Interviewer: The target is a glycosyltransferase from Thermoprotei, possibly just one domain of it, and the binder is a 79-residue minibinder.

Target: MNDTFTIRSKVAALIVAHNPDYTTFALVLGSVARQVDRVIIVDNGSDNRSSLEDLCKKLNNCEFIEVGFNSGVAYALKVGARHASIKHHPEWLLLLDDDTVVLNDALNKAL

Starting binder: VSAFRLRLLLIVGPDGDLVEVELTELPPSARPSPRVRYHARIVVDTDRGYIVAELDIPADEDPFAVVEAEARRLYRRLR

This is the structural model for those sequences.
Amino acid sequence: MNDTFTIRSKVAALIVAHNPDYTTFALVLGSVARQVDRVIIVDNGSDNRSSLEDLCKKLNNCEFIEVGFNSGVAYALKVGARHASIKHHPEWLLLLDDDTVVLNDALNKAL
Amino acid sequence: VSAFRLRLLLIVGPDGDLVEVELTELPPSARPSPRVRYHARIVVDTDRGYIVAELDIPADEDPFAVVEAEARRLYRRLR
Repeated sequence: MNDTFTIRSKVAALIVAHNPDYTTFALVLGSVARQVDRVIIVDNGSDNRSSLEDLCKKLNNCEFIEVGFNSGVAYALKVGARHASIKHHPEWLLLLDDDTVVLNDALNKAL
Repeated sequence: VSAFRLRLLLIVGPDGDLVEVELTELPPSARPSPRVRYHARIVVDTDRGYIVAELDIPADEDPFAVVEAEARRLYRRLR
């Protein structure tokens, strides 16, 4: 009923992607996008990044960021976290790998 | 085996400093008492210092609220 509930769940998911399997990544993204306010994908030089961006564009709560050159995971995380802080002001960032499907209702139970 | 293990970042401070949190829902065999449902490990690593804290959280408490309060308290102590 109250669709403005997002105030209670100021959670953004942060996913660093590097050459993930497309089918697996689609499952990861589809699962987490239903459980958080915003999904931020930071692409760390994937060959299939255009396909990953297309998946993100299909969602109304997904953002896709390309890190320029050969960055490490730590740098990509900082880029994504800064973006989230400036644009969305989440209370929490949920860190996910690009091949980890959020199992069960863990986030729904906690949120 | 636990129901979840979450890696989280809490955004704190005026400059957007980050506190790292690992929040785990404990399986029954790993609970120190029947009341305890969660375990949290909090790491505050700033230019002003370094704190690691761990806490057990009862099932009837909101683990995100508990961890946030403790993380912010630890951060303030380093200032």

How does the binder sit?

Designer: Its first strand pairs with the target's, R7 and L9 making backbone hydrogen bonds to target L95 and L93. Binder L8, L10, F64 and V67 gather around target W92, while R7 and E25 form salt bridges with target D97 and K109. All structures and outcomes here come from computation, not from measurement. Each step mutates the parent sequence, meaning the best design so far.

Interviewer: The first step is F4Y, L6Q and L10S. F4 rests on target A106, L6 on L94 and L107, and L10 on W92. How does the variant compare?

Designer: It is predicted to bind worse, with no reliable placement on the target. Each mutation adds polarity at a hydrophobic contact, which probably costs packing.

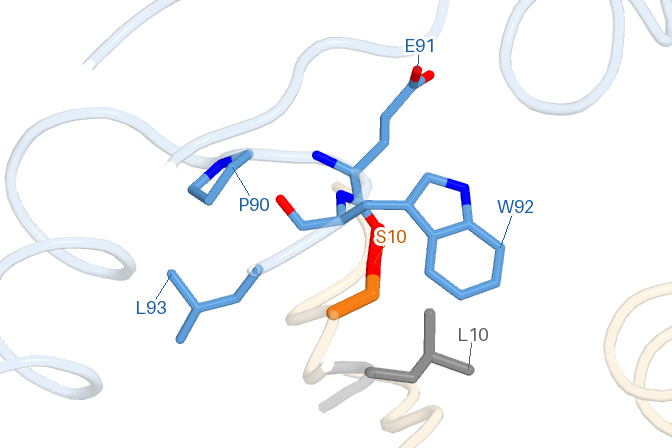
L10S near target E91, W92 and L93, with the old side chain gray, the new one orange and target residues blue. The close-ups each come from a single predicted structure, whose polar contacts are dashed; the text goes by what most predictions agree on, which may be fewer bonds.

Interviewer: A3 grazes target K109, L8 lies against W92 and L94, and L10 against W92. Do A3V, L8V and L10S push affinity up or down?

Designer: Down, in the prediction, and the pose is uncertain. Shortening both leucines may leave the target's tryptophan poorly covered.

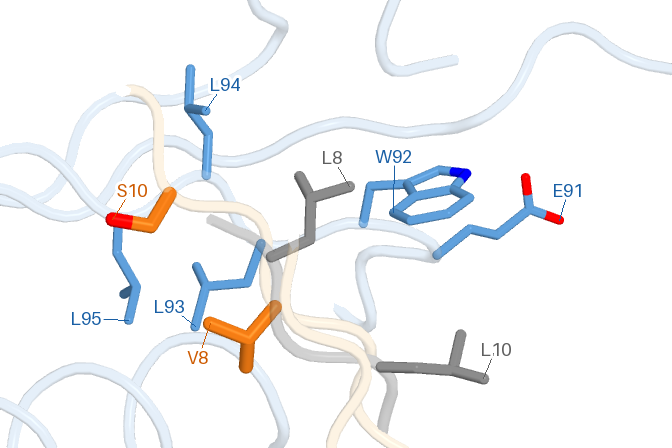
L8V and L10S near target W92, L93 and L94.

Interviewer: Judge L6A, L8F and E25Q. Both leucines touch target L94, and E25 pairs with K109. Does binding drop?

Designer: Yes, predicted binding drops, and no dependable complex emerges. A smaller side chain, a bulkier one and a lost charge arrive together, and any could be responsible.

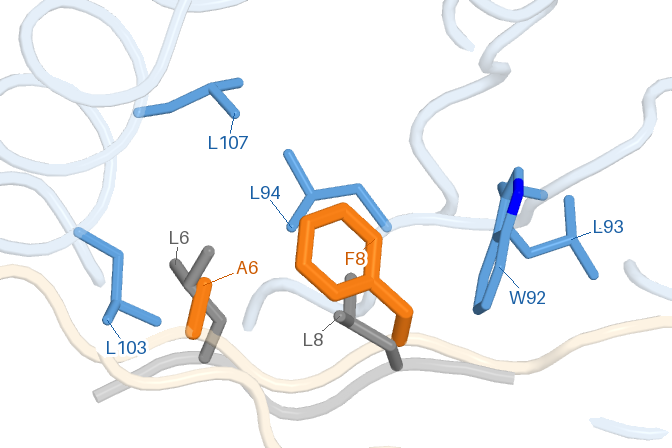
L8F and L6A near target W92, L94 and L107.

Interviewer: R7 contacts target L95 and D97, and V67 touches W92. Do R7H and V67F compromise binding?

Designer: Yes, computationally they do, leaving the placement unclear. Phenylalanine might crowd the tryptophan, but the mutations aren't tested separately.

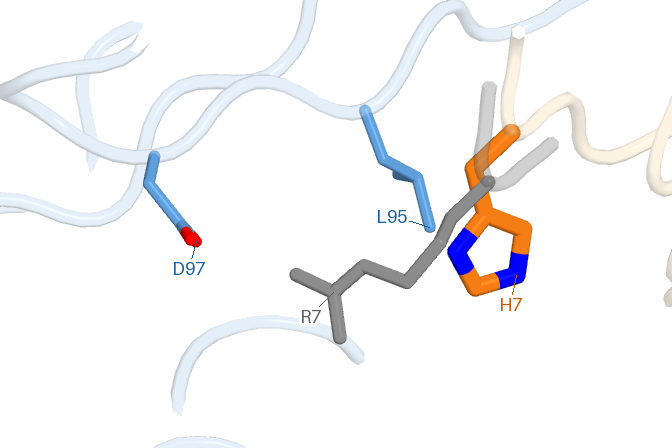
R7H near target L95 and D97.

Interviewer: Next come L8K and E68I. L8 sits on target W92 and L94, and E68 lies near the like-charged E91. How does this compare?

Designer: Modelled binding is worse, without a trustworthy pose. Putting lysine's charge among hydrophobic residues plausibly outweighs any relief from repulsion.

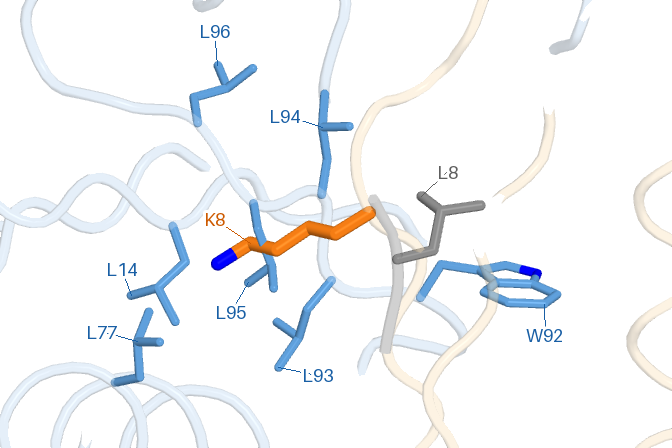
L8K, laid onto the parent's pose, near target W92, L93 and L94.

Interviewer: What about R7H with L9Y? R7 has its salt bridge to target D97, and L9 lies over L93 and L95. Up or down?

Designer: Up, by prediction, so this becomes the parent sequence. H7 loses the salt bridge, but both positions keep their backbone bonds. Y9 reaches target L77, and binder I11 gains a backbone bond to E91 while leaving S85. Wider coverage and longer strand pairing may explain the gain. It also suggests V67F was the earlier problem.

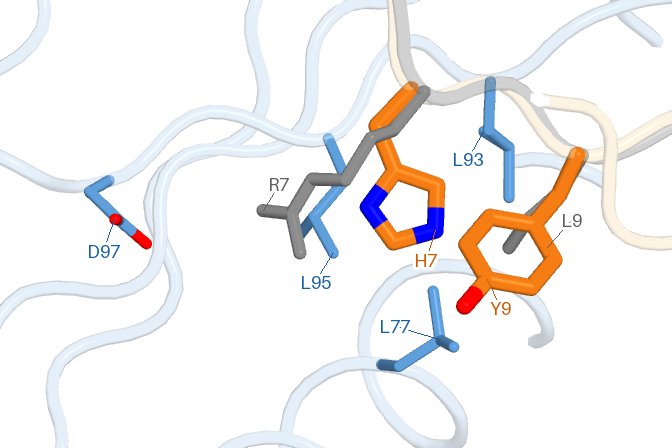
L9Y and R7H near target L77, L93, L95 and D97.

Interviewer: Judge F4G, V21A and F64Y. In this parent, F4 touches target A106 and A110, V21 touches W92, and F64 meets W92, A110 and L111. Does binding drop?

Designer: Yes, steeply in the prediction, with no settled pose. Two hydrophobic side chains are cut back and a hydroxyl enters a greasy patch, all possible costs.

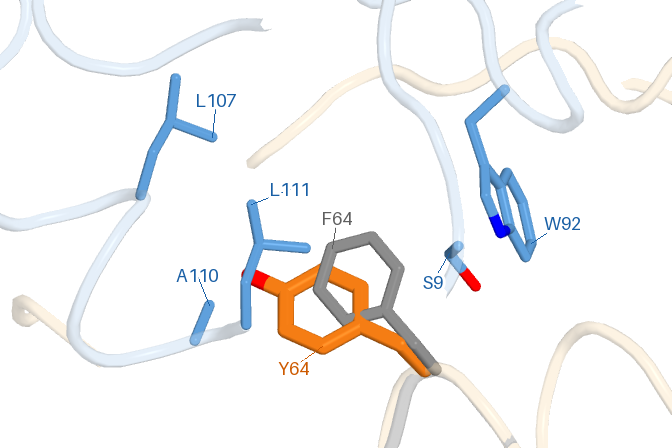
F64Y, laid onto the parent's pose, near target W92, A110 and L111.

Interviewer: Do H7D, L8V and L10V compromise binding? H7 pairs with target L95, and the leucines flank W92.

Designer: Yes, badly, and the predicted placement is unreliable. Valine suits strands but may be too short here, and aspartate could repel target D97.

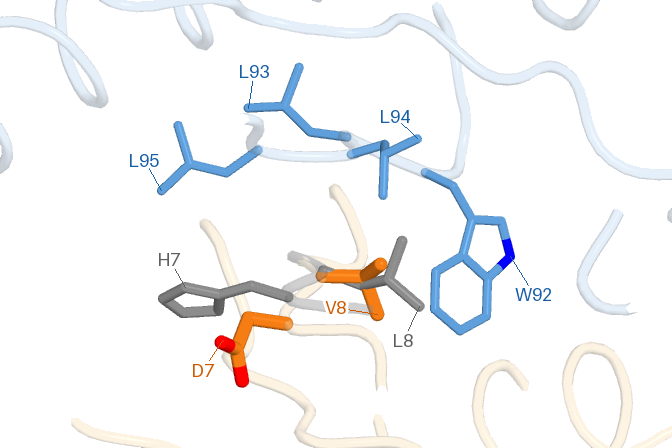
L8V and H7D near target W92, L94 and L95.

Interviewer: Now Y50R, D62V and F64L. Y50 has no lasting target contact, D62 brushes A110, and F64 lies against W92, A110 and L111. How does the variant compare?

Designer: It is predicted to bind far better, and all three mutations carry forward. V62 packs against target L111, and L64 keeps phenylalanine's partners while adding a backbone bond to A110. Binder P63 now meets A110, and F4 meets K109. R50 makes no persistent contact. Shedding a charge and a rigid ring may let the binder settle closer, though no single mutation can take the credit.

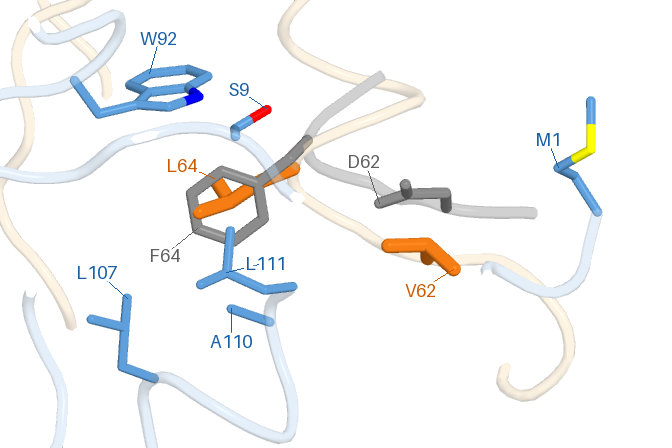
F64L and D62V near target W92, A110 and L111.

Interviewer: L8 and V21 both touch target W92, and L8 also touches L94. Do L8I and V21M move affinity up or down?

Designer: Down, as computed. The partners stay the same, so the contacts don't explain it. Side-chain shape may matter beside the tryptophan.

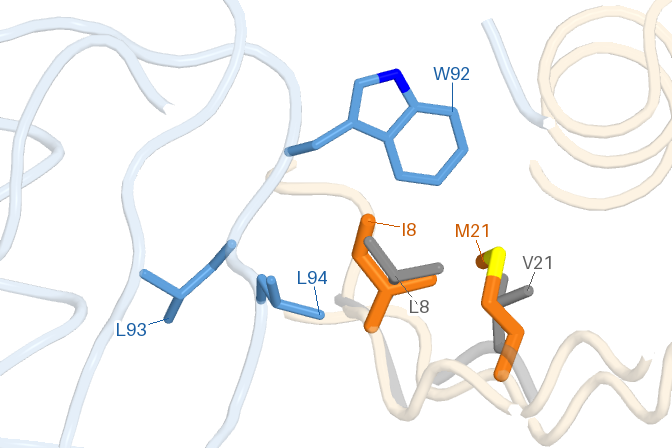
L8I and V21M near target W92 and L94.

Interviewer: Judge L10S, V62L and L64M. L10 covers target W92, V62 touches L111, and L64 spans W92, A110 and L111. Does binding drop?

Designer: Yes, predicted binding falls sharply, and the pose is in doubt. L10S keeps appearing in weaker variants, which makes it a suspect, but it never appears alone.

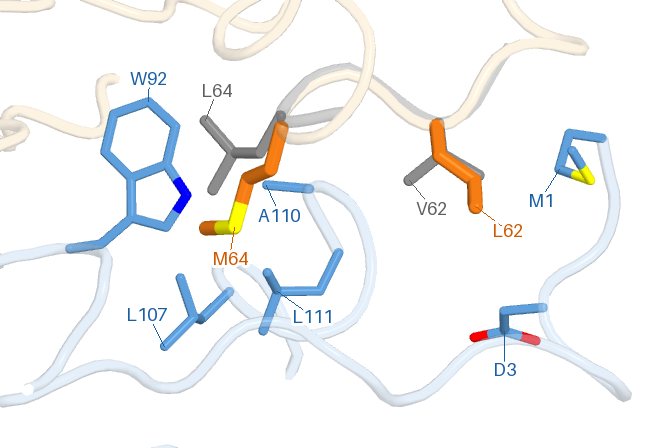
L64M and V62L, laid onto the parent's pose, near target W92, A110 and L111.

Interviewer: F4 rests on target A106 and K109, while P27 has no regular contact. Do F4W and P27A compromise binding?

Designer: No, the prediction roughly matches the parent sequence, which stays. W4 keeps the same partners and A27 finds none. Position 4 seems to have room for a larger ring.

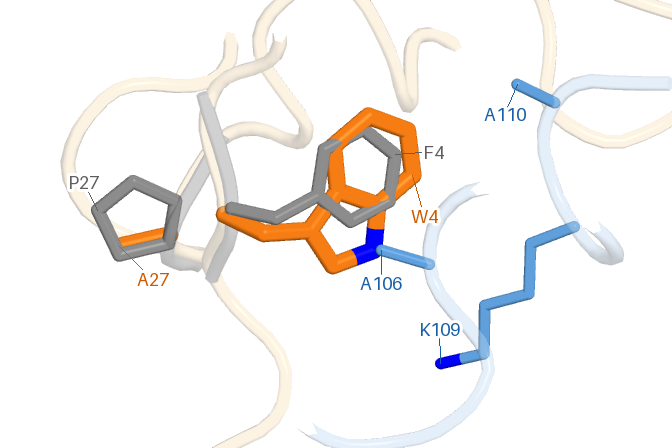
F4W and P27A with target A106, K109 and A110.

Interviewer: Then Y9L and E68R. Y9 covers target L77 and L95, and E68 still sits near E91. How does this compare?

Designer: It is expected to bind comparably, so the parent stays. Binder R68 and R72 form salt bridges with target E91, which L10 also touches. L9 keeps its backbone bond but loses target L77, and binder L18 loses L77 and A81. Better charge pairing may offset poorer packing.

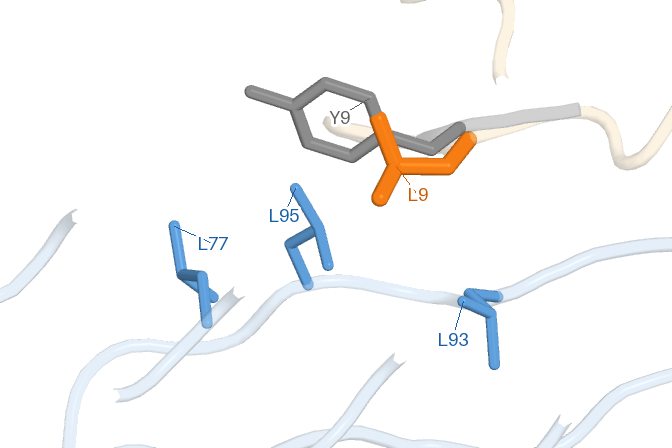
Y9L near target L77, L93 and L95.

Interviewer: L8 lies on target W92 and L94, P63 on A110, and L64 on W92, A110 and L111. Up or down with L8R, P63G and L64V?

Designer: Far down, in the prediction, with no convincing placement. Arginine brings charge into the hydrophobic centre, while glycine and valine probably loosen the packing at the start of the binder's helix.

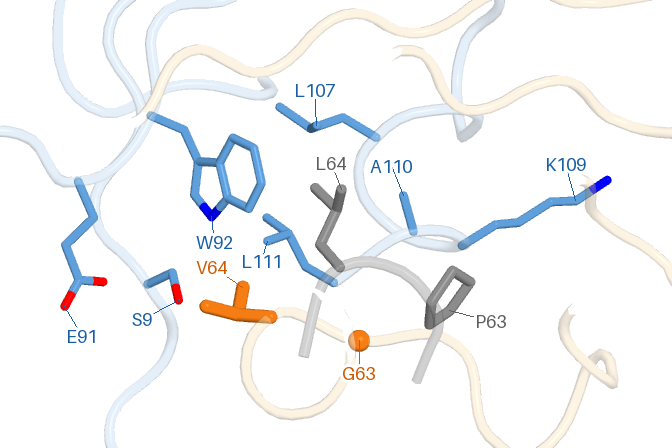
L64V and P63G, laid onto the parent's pose, near target W92, A110 and L111.

Interviewer: Judge S33G and V62P. S33 has no stable target contact, and V62 leans on L111. Does binding drop?

Designer: No, modelled binding holds steady, and the parent is kept. G33 stays out of contact and P62 only skims target A110 and L111, so valine's packing there seems dispensable.

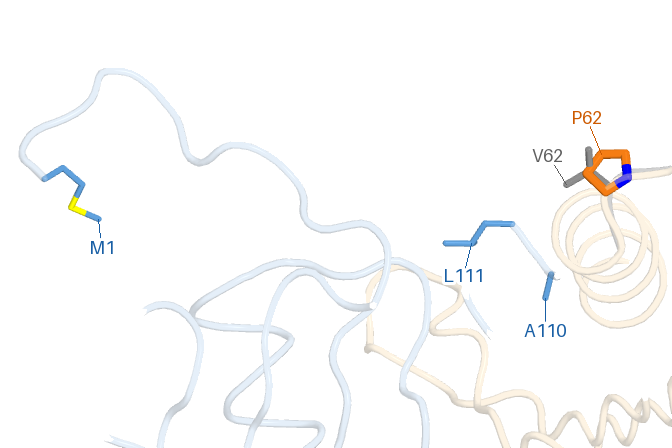
V62P near target A110 and L111.

Interviewer: L23 just reaches target A110, and P63 rests against it. Do L23W and P63Q compromise binding?

Designer: Yes, they are predicted to. W23 packs against A110, but Q63 hardly does. Binder V62 loses L111 and L64 loses its packing against A110, although L10 gains E91. One new contact apparently comes at the expense of its neighbours.

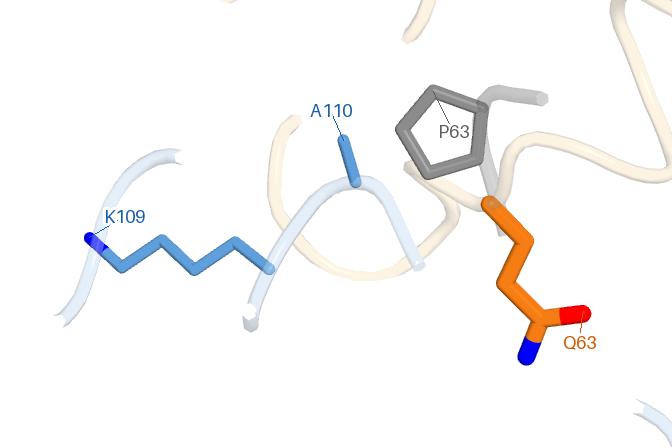
P63Q near target K109 and A110.

Interviewer: Next are Y9L, L10I and I11L. Y9 reaches target L77, L10 touches W92, and I11 lies on P90 and L93 with a backbone bond to E91. How does the variant compare?

Designer: Predicted binding is far worse. I10 still touches target W92, and binder V67 joins it, but L9 and L18 both lose L77. L11 shifts toward S85, giving up L93 and the E91 bond. Since Y9L was tolerated alongside E68R, I suspect fraying of the strand pairing.

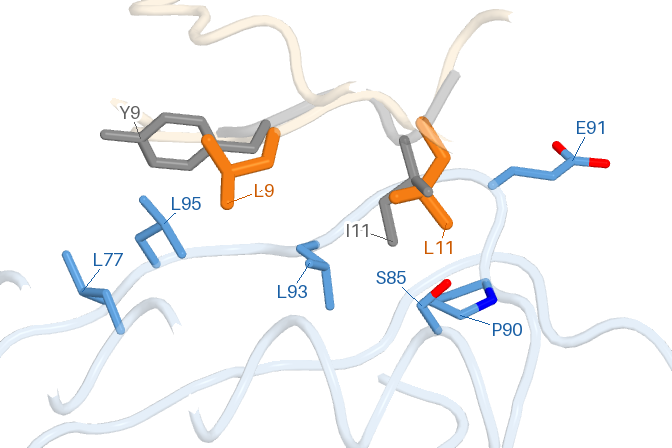
Y9L and I11L near target L77, S85, P90, E91 and L93.

Interviewer: V62 touches target L111, and V67 now only grazes W92. Do V62F and V67K push affinity up or down?

Designer: Well down, computationally, and the pose is unresolved. Phenylalanine may be too bulky for the loop, or lysine unwelcome beside the tryptophan.

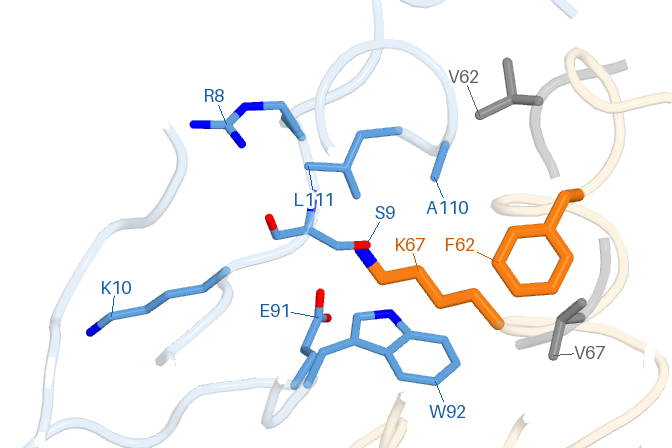
V62F and V67K, laid onto the parent's pose, near target W92, A110 and L111.

Interviewer: Judge F4N, L6K and E25R. F4 touches target A106 and K109, L6 touches L94, A106 and L107, and E25 pairs with K109. Does binding drop?

Designer: Yes, the predicted drop is large. N4 and R25 lose steady contact, and K6 keeps only L94. Binder V62 and L64 pull away from L111 and A110 respectively. Binder L10 gains E91, and V67 and E68 gain W92, but that seems too little to replace the hold on the target's helix.

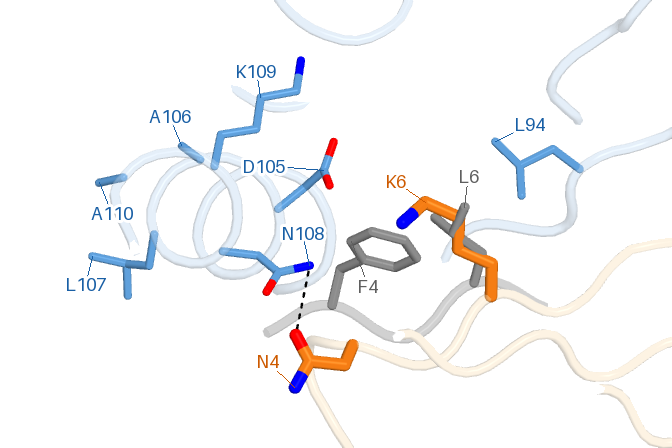
L6K and F4N near target L94, A106, L107 and K109.

Interviewer: Which design comes out best overall?

Designer: The one carrying R7H, L9Y, Y50R, D62V and F64L. It is predicted to bind far better than the start, with a confidently modelled interface.

Final binder: VSAFRLHLYLIVGPDGDLVEVELTELPPSARPSPRVRYHARIVVDTDRGRIVAELDIPADEVPLAVVEAEARRLYRRLR

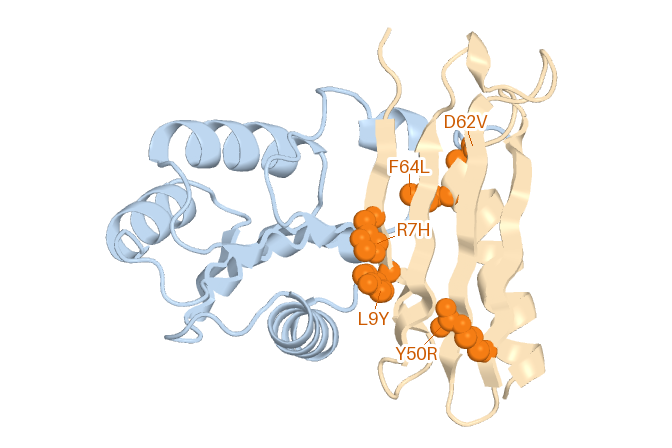
The final complex, with the target pale blue, the binder pale orange and side chains that differ from the start as orange spheres.

Interviewer: What does this target want from a binder?

Designer: The predictions favor a paired strand, with backbone bonds from binder positions 7, 9 and 11 to target L95, L93 and E91. Around target W92 and L94, they favor leucines at 6, 8 and 10 and valine at 21. Tyrosine at 9, with binder L18, covers target L77, and isoleucine suits 11.

Against target A106 through L111, they favor an aromatic ring at 4, a compact uncharged residue at 62, proline at 63 and leucine at 64. Glutamate at 25 complements target K109, whereas the salt bridge to D97 looks optional.

They disfavor polar or charged residues at the hydrophobic contacts, any of the replacements tried at 8 or 10, and bulk at 62 or 67. Every step combines mutations, so these preferences for individual positions remain inferences.